# Fitting an antibody to the copper chaperone CopZ

A surface crowded with glutamates and lysines poses a chemical problem: charged groups give up water when a binder covers them, and new contacts must repay that cost. This site on CopZ, a copper chaperone from Halanaerobiales, mixes such charges with nonpolar side chains. The binder is an antibody Fv. All structures and binding outcomes here are computed predictions, not measurements.

Target sequence: MEKIKLYLEELSCPDCANKIEQVLNKTEGVKKADVHYTTSKANVEYDPEKIEISGLKKAVAKTGYKVEKTK

Starting design: VH: QVQLVQSGAEVKKPGASVKVSCKASGYTFTDFNMHWVRQAPGQGLEWMGRIEPEFGRTKYAPRLQDRVTMTRDTSTSTVYMELSSLRSEDTAVYYCARLRREPGEEDYWGQGTTVTVSS VL: DVVMTQSPLSLPVTLGQPASISCKSSQSLLDSNGNNYLNWFQQRPGQSPRRLIYEASRLDSGVPDRFSGSGSGTDFTLKISRVEAEDVGVYYCMQNLRTPWTFGQGTRLEIK

Numbering is sequential along each chain. Binder residues are marked VH or VL, and all others belong to the target. Each variant is made from the best design so far, called the parent, and compared with it.

At the start, CDR-H1 meets the target helix at S54 and K57, while CDR-H2 reaches the strands around E2, I4 and T70. CDR-H3 spans the loop at E49 to E52 and the helix at K58. CDR-L1 lies beside target E28.

## 1. VH R57K

Problem: What happens when VH R57K exchanges one positive side chain for another in CDR-H2?

Solution: Predicted affinity is about the same, and the parent stays. Lysine keeps the salt bridge to target E2 but loses arginine's packing there and its hydrogen bond to the K3 backbone. VH F55 gains contact with target I53. The lost contacts appear dispensable.

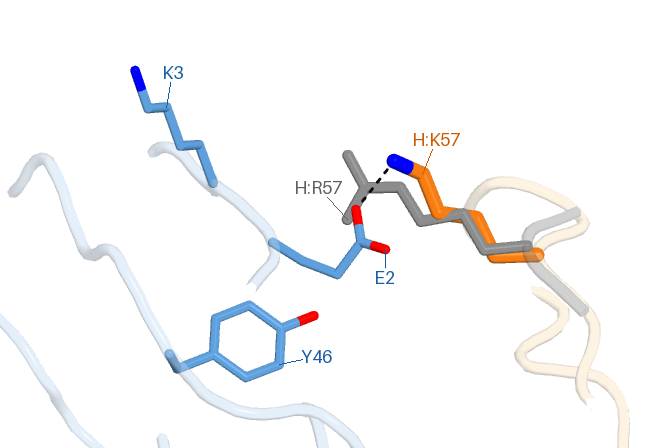
VH R57K near target E2, K3 and Y46, with the old side chain gray, the new one orange and target residues blue. Each close-up shows one of several predicted models, with close polar atoms joined by dashes; only those that persist from model to model count as bonds in the text.

## 2. VH E54L

Problem: How does VH E54L, an acid-to-hydrocarbon swap in CDR-H2, fare?

Solution: Computed binding holds level, so the mutation is set aside. Glutamate rests against target I53 and hydrogen-bonds to T70, whereas leucine packs against both. VH R101 also stops packing against target E49. The gains and losses may roughly cancel.

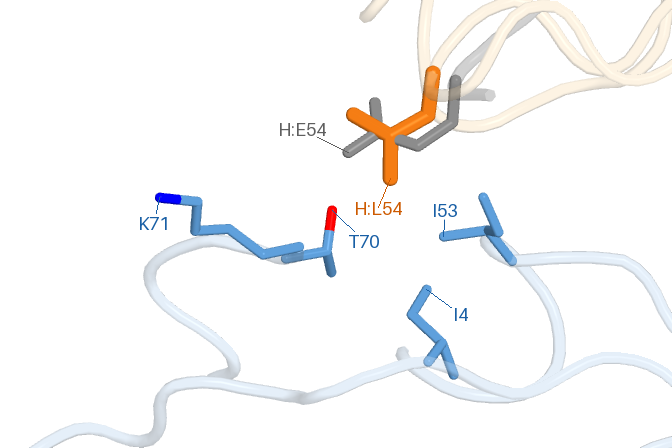
VH E54L beside target I4, I53, T70 and K71.

## 3. VH R57G and VL D31F

Problem: What follows from pairing VH R57G in CDR-H2 with VL D31F in CDR-L1?

Solution: The variant is less likely to bind, by the model, and is dropped. Glycine cannot form arginine's salt bridge to target E2, while phenylalanine replaces an acid near target E28 with a bulky ring. The model cannot place this variant reliably, so its contacts are unknown, and neither mutation can be blamed alone.

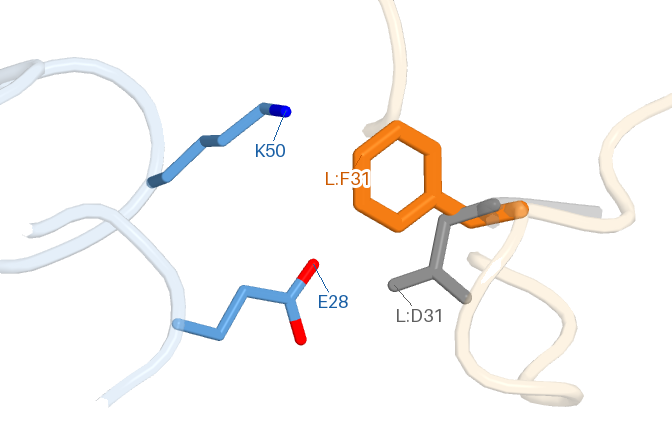
VL D31F laid onto the parent's pose, near target E28 and K50.

## 4. VH E54D

Problem: What does shortening a CDR-H2 acid with VH E54D do?

Solution: Predicted affinity decreases, and glutamate stays. No dependable pose shows what becomes of the contacts with target I53 and T70. Since leucine is tolerated, losing a hydrogen bond is an insufficient explanation. Aspartate may hold its charge where it finds no partner.

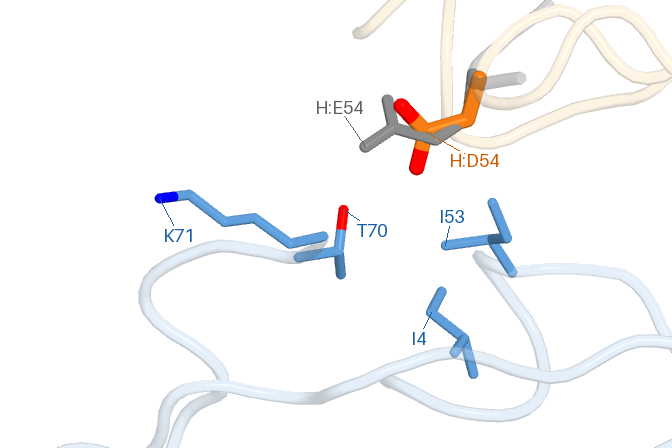
VH E54D overlaid on the parent's pose, with target I4, I53, T70 and K71.

## 5. VH R100T

Problem: How does VH R100T, which puts a small neutral residue in CDR-H3, compare?

Solution: It is superior by the score and becomes the parent. Arginine only grazes target E52 despite their opposite charges, whereas threonine hydrogen-bonds to it. Elsewhere, VH F55 gains packing with target I53, and VH R101 loses packing with E49. A well-placed hydroxyl seems more useful here than a loosely placed charge.

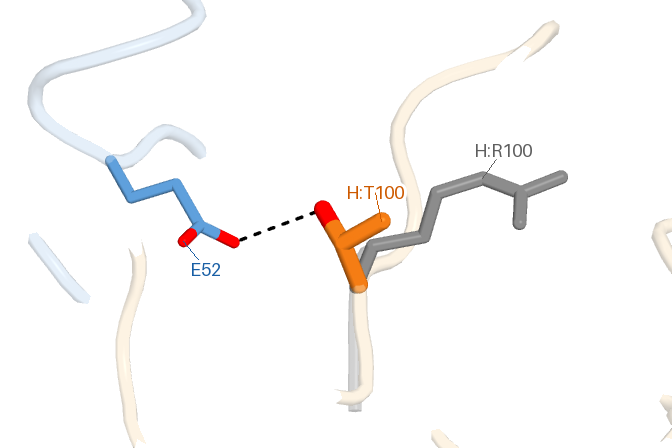
VH R100T next to target E52.

## 6. VH T100N

Problem: What if VH T100N offers an amide in place of that hydroxyl?

Solution: Computed binding goes down, so threonine is kept. Asparagine loses the hydrogen bond and only brushes target E52 and S54. The binder shifts, breaking hydrogen bonds from VH R101 to the target E49 backbone and from VL N33 to E28, along with VH E105's packing against K58. Threonine may help hold the wider interface in register.

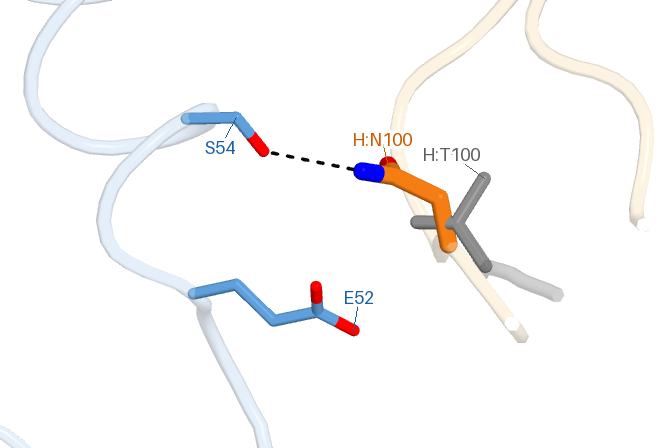
VH T100N with target E52 and S54.

## 7. VL T99K

Problem: What is the effect of VL T99K, which adds a positive charge to CDR-L3?

Solution: The mutation is predicted to diminish binding and is not kept. Lysine preserves threonine's packing against target E49 and adds a salt bridge. VH E52 gains a hydrogen bond to target Y46, while VH F55 leaves I53. These contacts do not readily explain the decline.

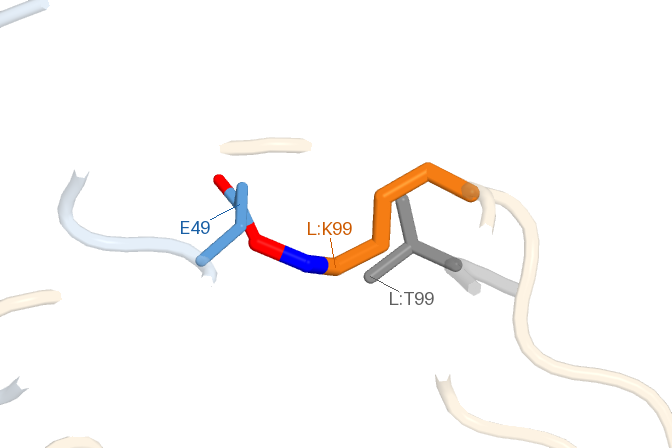
VL T99K beside target E49.

## 8. VH P103S

Problem: What comes of replacing a CDR-H3 proline through VH P103S?

Solution: Predicted affinity increases, and serine is carried forward. Both residues make only glancing contact with target K58, so the contacts offer no explanation. Removing the proline ring may let the loop settle more comfortably.

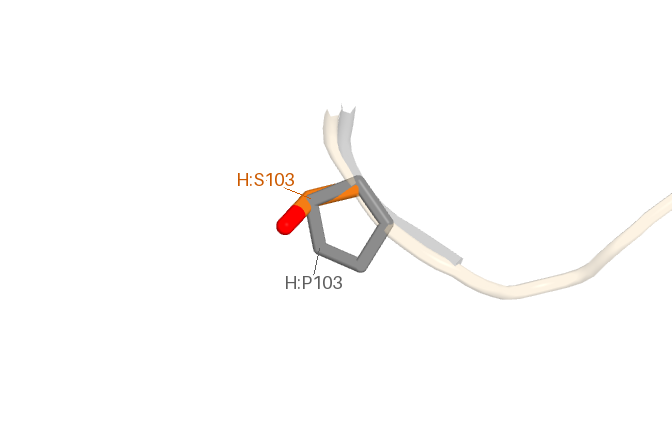
VH P103S, with no target residue close enough to draw.

## 9. VH E52I

Problem: How does CDR-H2 respond when VH E52I replaces an acid with a branched hydrocarbon?

Solution: Computed binding goes up sharply, making this the parent. The glutamate lies against target I53, whereas isoleucine packs against P48. VH F55 trades target K71 for E2, and VH R57 loses its bond to the K3 backbone. VH E102 gains packing with target K58 and escapes the like charge of target E52. Isoleucine probably covers this nonpolar patch without the cost of burying an acid.

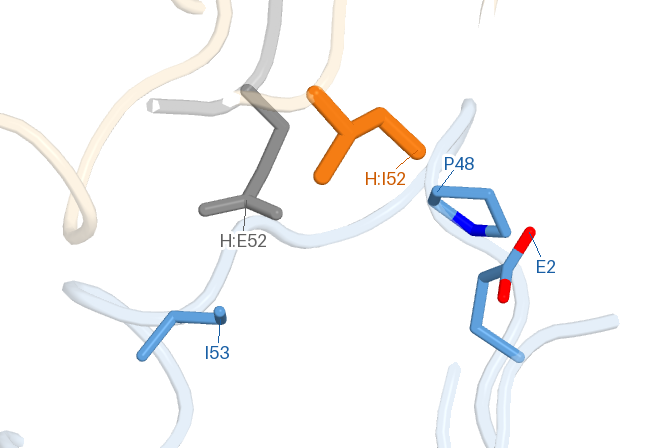
VH E52I among target E2, P48 and I53.

## 10. VH R50E

Problem: What does the charge reversal VH R50E do in CDR-H2?

Solution: The variant is far inferior by the score and is discarded. Arginine's salt bridge to target E49 gives way to two neighboring negative charges. Turning attraction into repulsion is the likely cause.

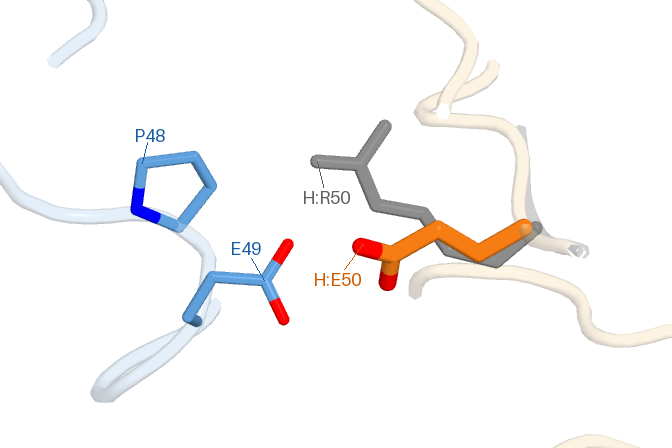
VH R50E facing target P48 and E49.

## 11. VH E54T

Problem: Where does VH E54T, a smaller, uncharged choice in CDR-H2, rank?

Solution: Predicted affinity is essentially unchanged, and the parent stands. Threonine keeps the packing against target I53 but loses the hydrogen bond to T70, while VH F55 gains contacts with K3 and Y46. Again, this position does not seem to need an acid.

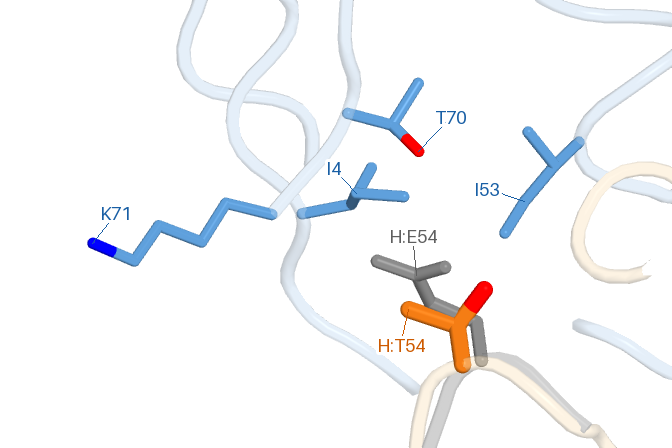
VH E54T near target I4, I53, T70 and K71.

## 12. VH F32Y and VH F55L

Problem: What happens when VH F32Y in CDR-H1 accompanies VH F55L in CDR-H2?

Solution: The pair is about as likely to bind as the parent, by the model, and is not adopted. Tyrosine lies against target S54 as phenylalanine does, and leucine retains target E2 but loses I4. Packing appears between VH E54 and target T70 and between VL T99 and E49, and disappears between VH E102 and K58. The mutations could each be neutral or could offset one another.

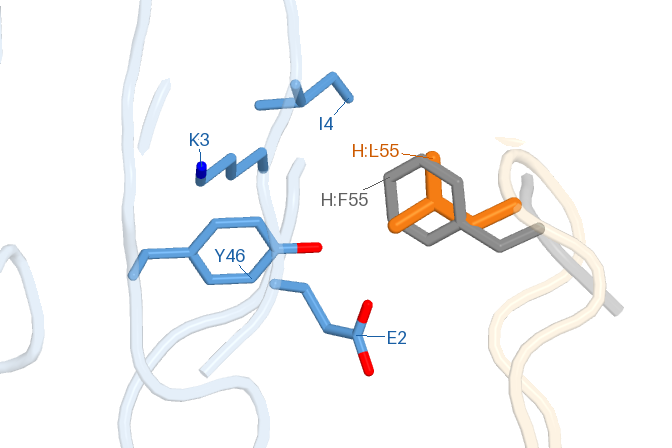
VH F55L with target E2, K3, I4 and Y46.

## 13. VH E54L and VL N35K

Problem: How does VH E54L fare together with VL N35K in CDR-L1?

Solution: The combination is predicted to boost binding, and both mutations enter the parent. Leucine gives up glutamate's hydrogen bond to target T70 and nestles among I4, I53, T70 and K71. VL N35 skims target E28, while its replacement has no stable target contact. VH F55 gains packing with target Y46, as does VL N33 with E28. Broader packing is a plausible reason, but leucine alone is neutral on an earlier parent, so the credit cannot be assigned.

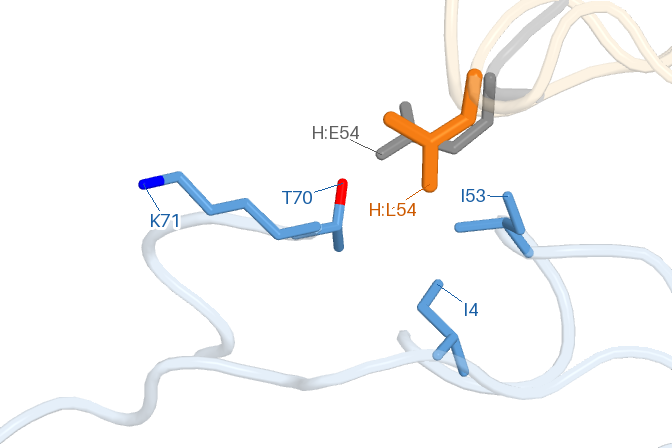
VH E54L among target I4, I53, T70 and K71.

## 14. VH R57K

Problem: What does VH R57K do in the remodelled CDR-H2?

Solution: Computed binding scarcely moves, and arginine stays. Arginine packs against target E2 and forms a salt bridge, whereas lysine now hardly reaches it. That bridge appears to contribute little in this parent.

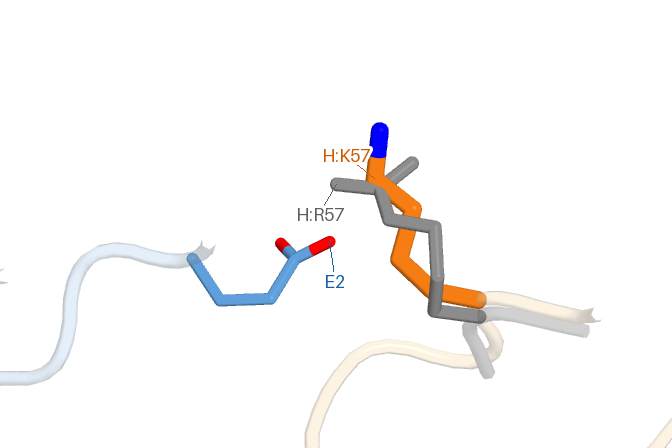
VH R57K beside target E2.

## 15. VH E102K

Problem: What follows when VH E102K reverses a charge in CDR-H3?

Solution: Predicted affinity decreases, so the parent is retained. Glutamate hydrogen-bonds to target S54 and forms a salt bridge with K58, while lysine rests against I51 instead. Other contacts rearrange, including loss of VH R101's bond to the target E49 backbone. An acid seems better suited to this lysine-bearing helix.

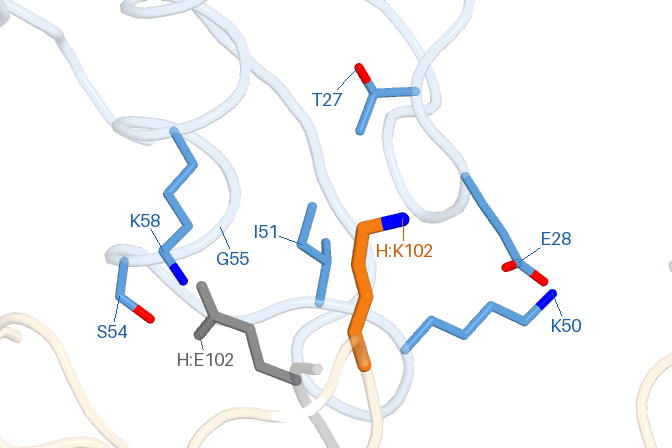
VH E102K with nearby target residues, including I51, S54 and K58.

## 16. VH E106S

Problem: What is the result of removing a CDR-H3 charge with VH E106S?

Solution: The variant is level with the parent by the score and is left aside. Neither side chain touches the target consistently, which fits the outcome, although VH E102 loses its packing against target K58.

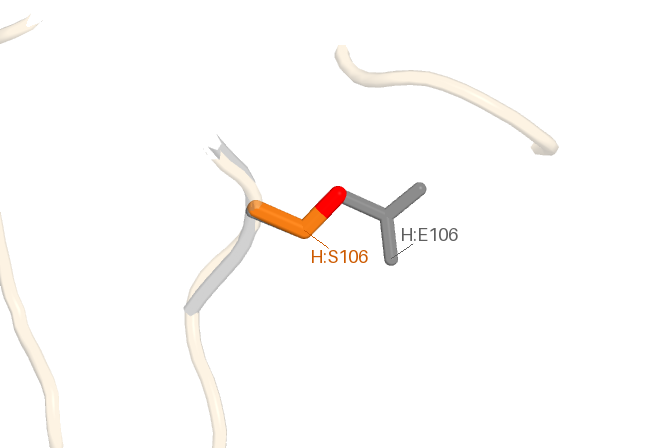
VH E106S, with no target residue near enough to show.

## 17. VH R50Y

Problem: How does an aromatic residue, introduced by VH R50Y, compare in CDR-H2?

Solution: Computed binding stays about the same, and arginine remains. Tyrosine replaces the salt bridge to target E49 with a hydrogen bond and packing. VH D31 and VH N33 gain hydrogen bonds to the target backbone at I53 and P48, respectively, and VH I52 reaches E2. Target E49 apparently accepts a neutral donor as well as a positive partner.

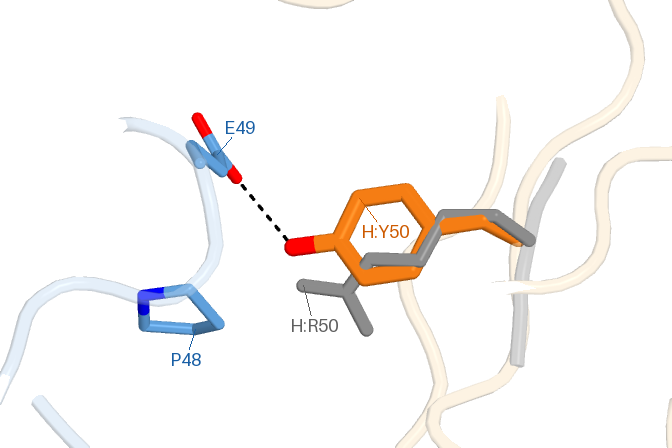
VH R50Y next to target P48 and E49.

## 18. VH F32L and VH R101S

Problem: What do VH F32L in CDR-H1 and VH R101S in CDR-H3 do together?

Solution: The variant is far less likely to bind, by the model, and is rejected. Leucine keeps contact with target S54 and adds E52. Serine loses arginine's hydrogen bond to the target E49 backbone and only grazes E52. Despite some new backbone bonds, VH E102 loses its hydrogen bond to target S54 and its salt bridge to K58. A disturbed CDR-H3 is a reasonable inference, but neither mutation is tested alone.

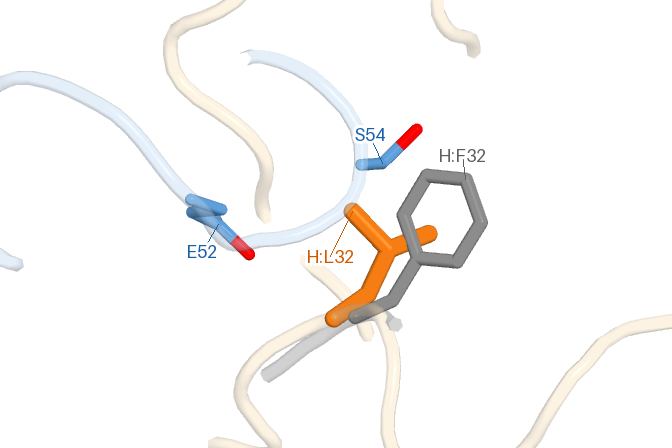
VH F32L near target E52 and S54.

## The final design

The best design is variant 13, which carries VH E52I, E54L, R100T and P103S together with VL N35K. It is far superior to the start by the score, and its interface is predicted with confidence.

Final design: VH: QVQLVQSGAEVKKPGASVKVSCKASGYTFTDFNMHWVRQAPGQGLEWMGRIIPLFGRTKYAPRLQDRVTMTRDTSTSTVYMELSSLRSEDTAVYYCARLTRESGEEDYWGQGTTVTVSS VL: DVVMTQSPLSLPVTLGQPASISCKSSQSLLDSNGKNYLNWFQQRPGQSPRRLIYEASRLDSGVPDRFSGSGSGTDFTLKISRVEAEDVGVYYCMQNLRTPWTFGQGTRLEIK

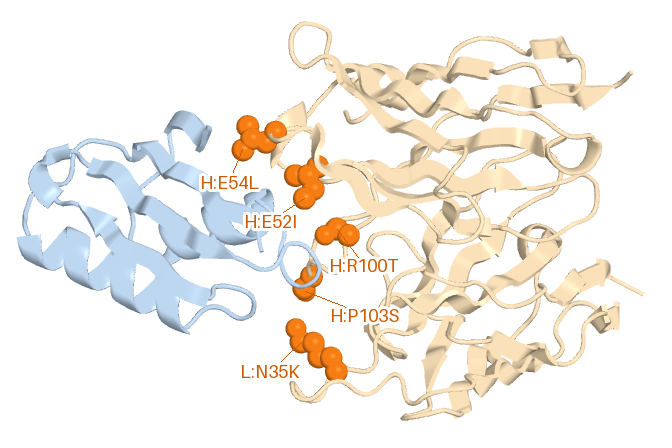
The final complex, with the target pale blue, the binder pale orange and side chains that differ from the start as orange spheres.

## What this target wants from a binder

The predictions favor a nonpolar CDR-H2 over target P48, I4, Y46 and I53. Isoleucine at VH 52 is the clearest preference, with VH L54 and VH F55 extending the packing at more tolerant positions.

Around that patch, they favor well-placed polar partners: arginine or tyrosine at VH 50 for target E49, threonine at VH 100 for target E52, and glutamate at VH 102 for target S54 and K58. Serine is preferred to proline at VH 103. VH R101 bonds to the target loop's backbone and is prudently kept, along with an aromatic residue at VH 32, while VH 57 accepts arginine or lysine. VH D31 and VH E105 pair with target K57 and K58, though neither is varied.

The predictions disfavor an acid at VH 50 or VH 52, aspartate at VH 54, asparagine at VH 100, and lysine at VH 102 or VL 99. As VL T99K shows, an added salt bridge does not by itself raise predicted affinity.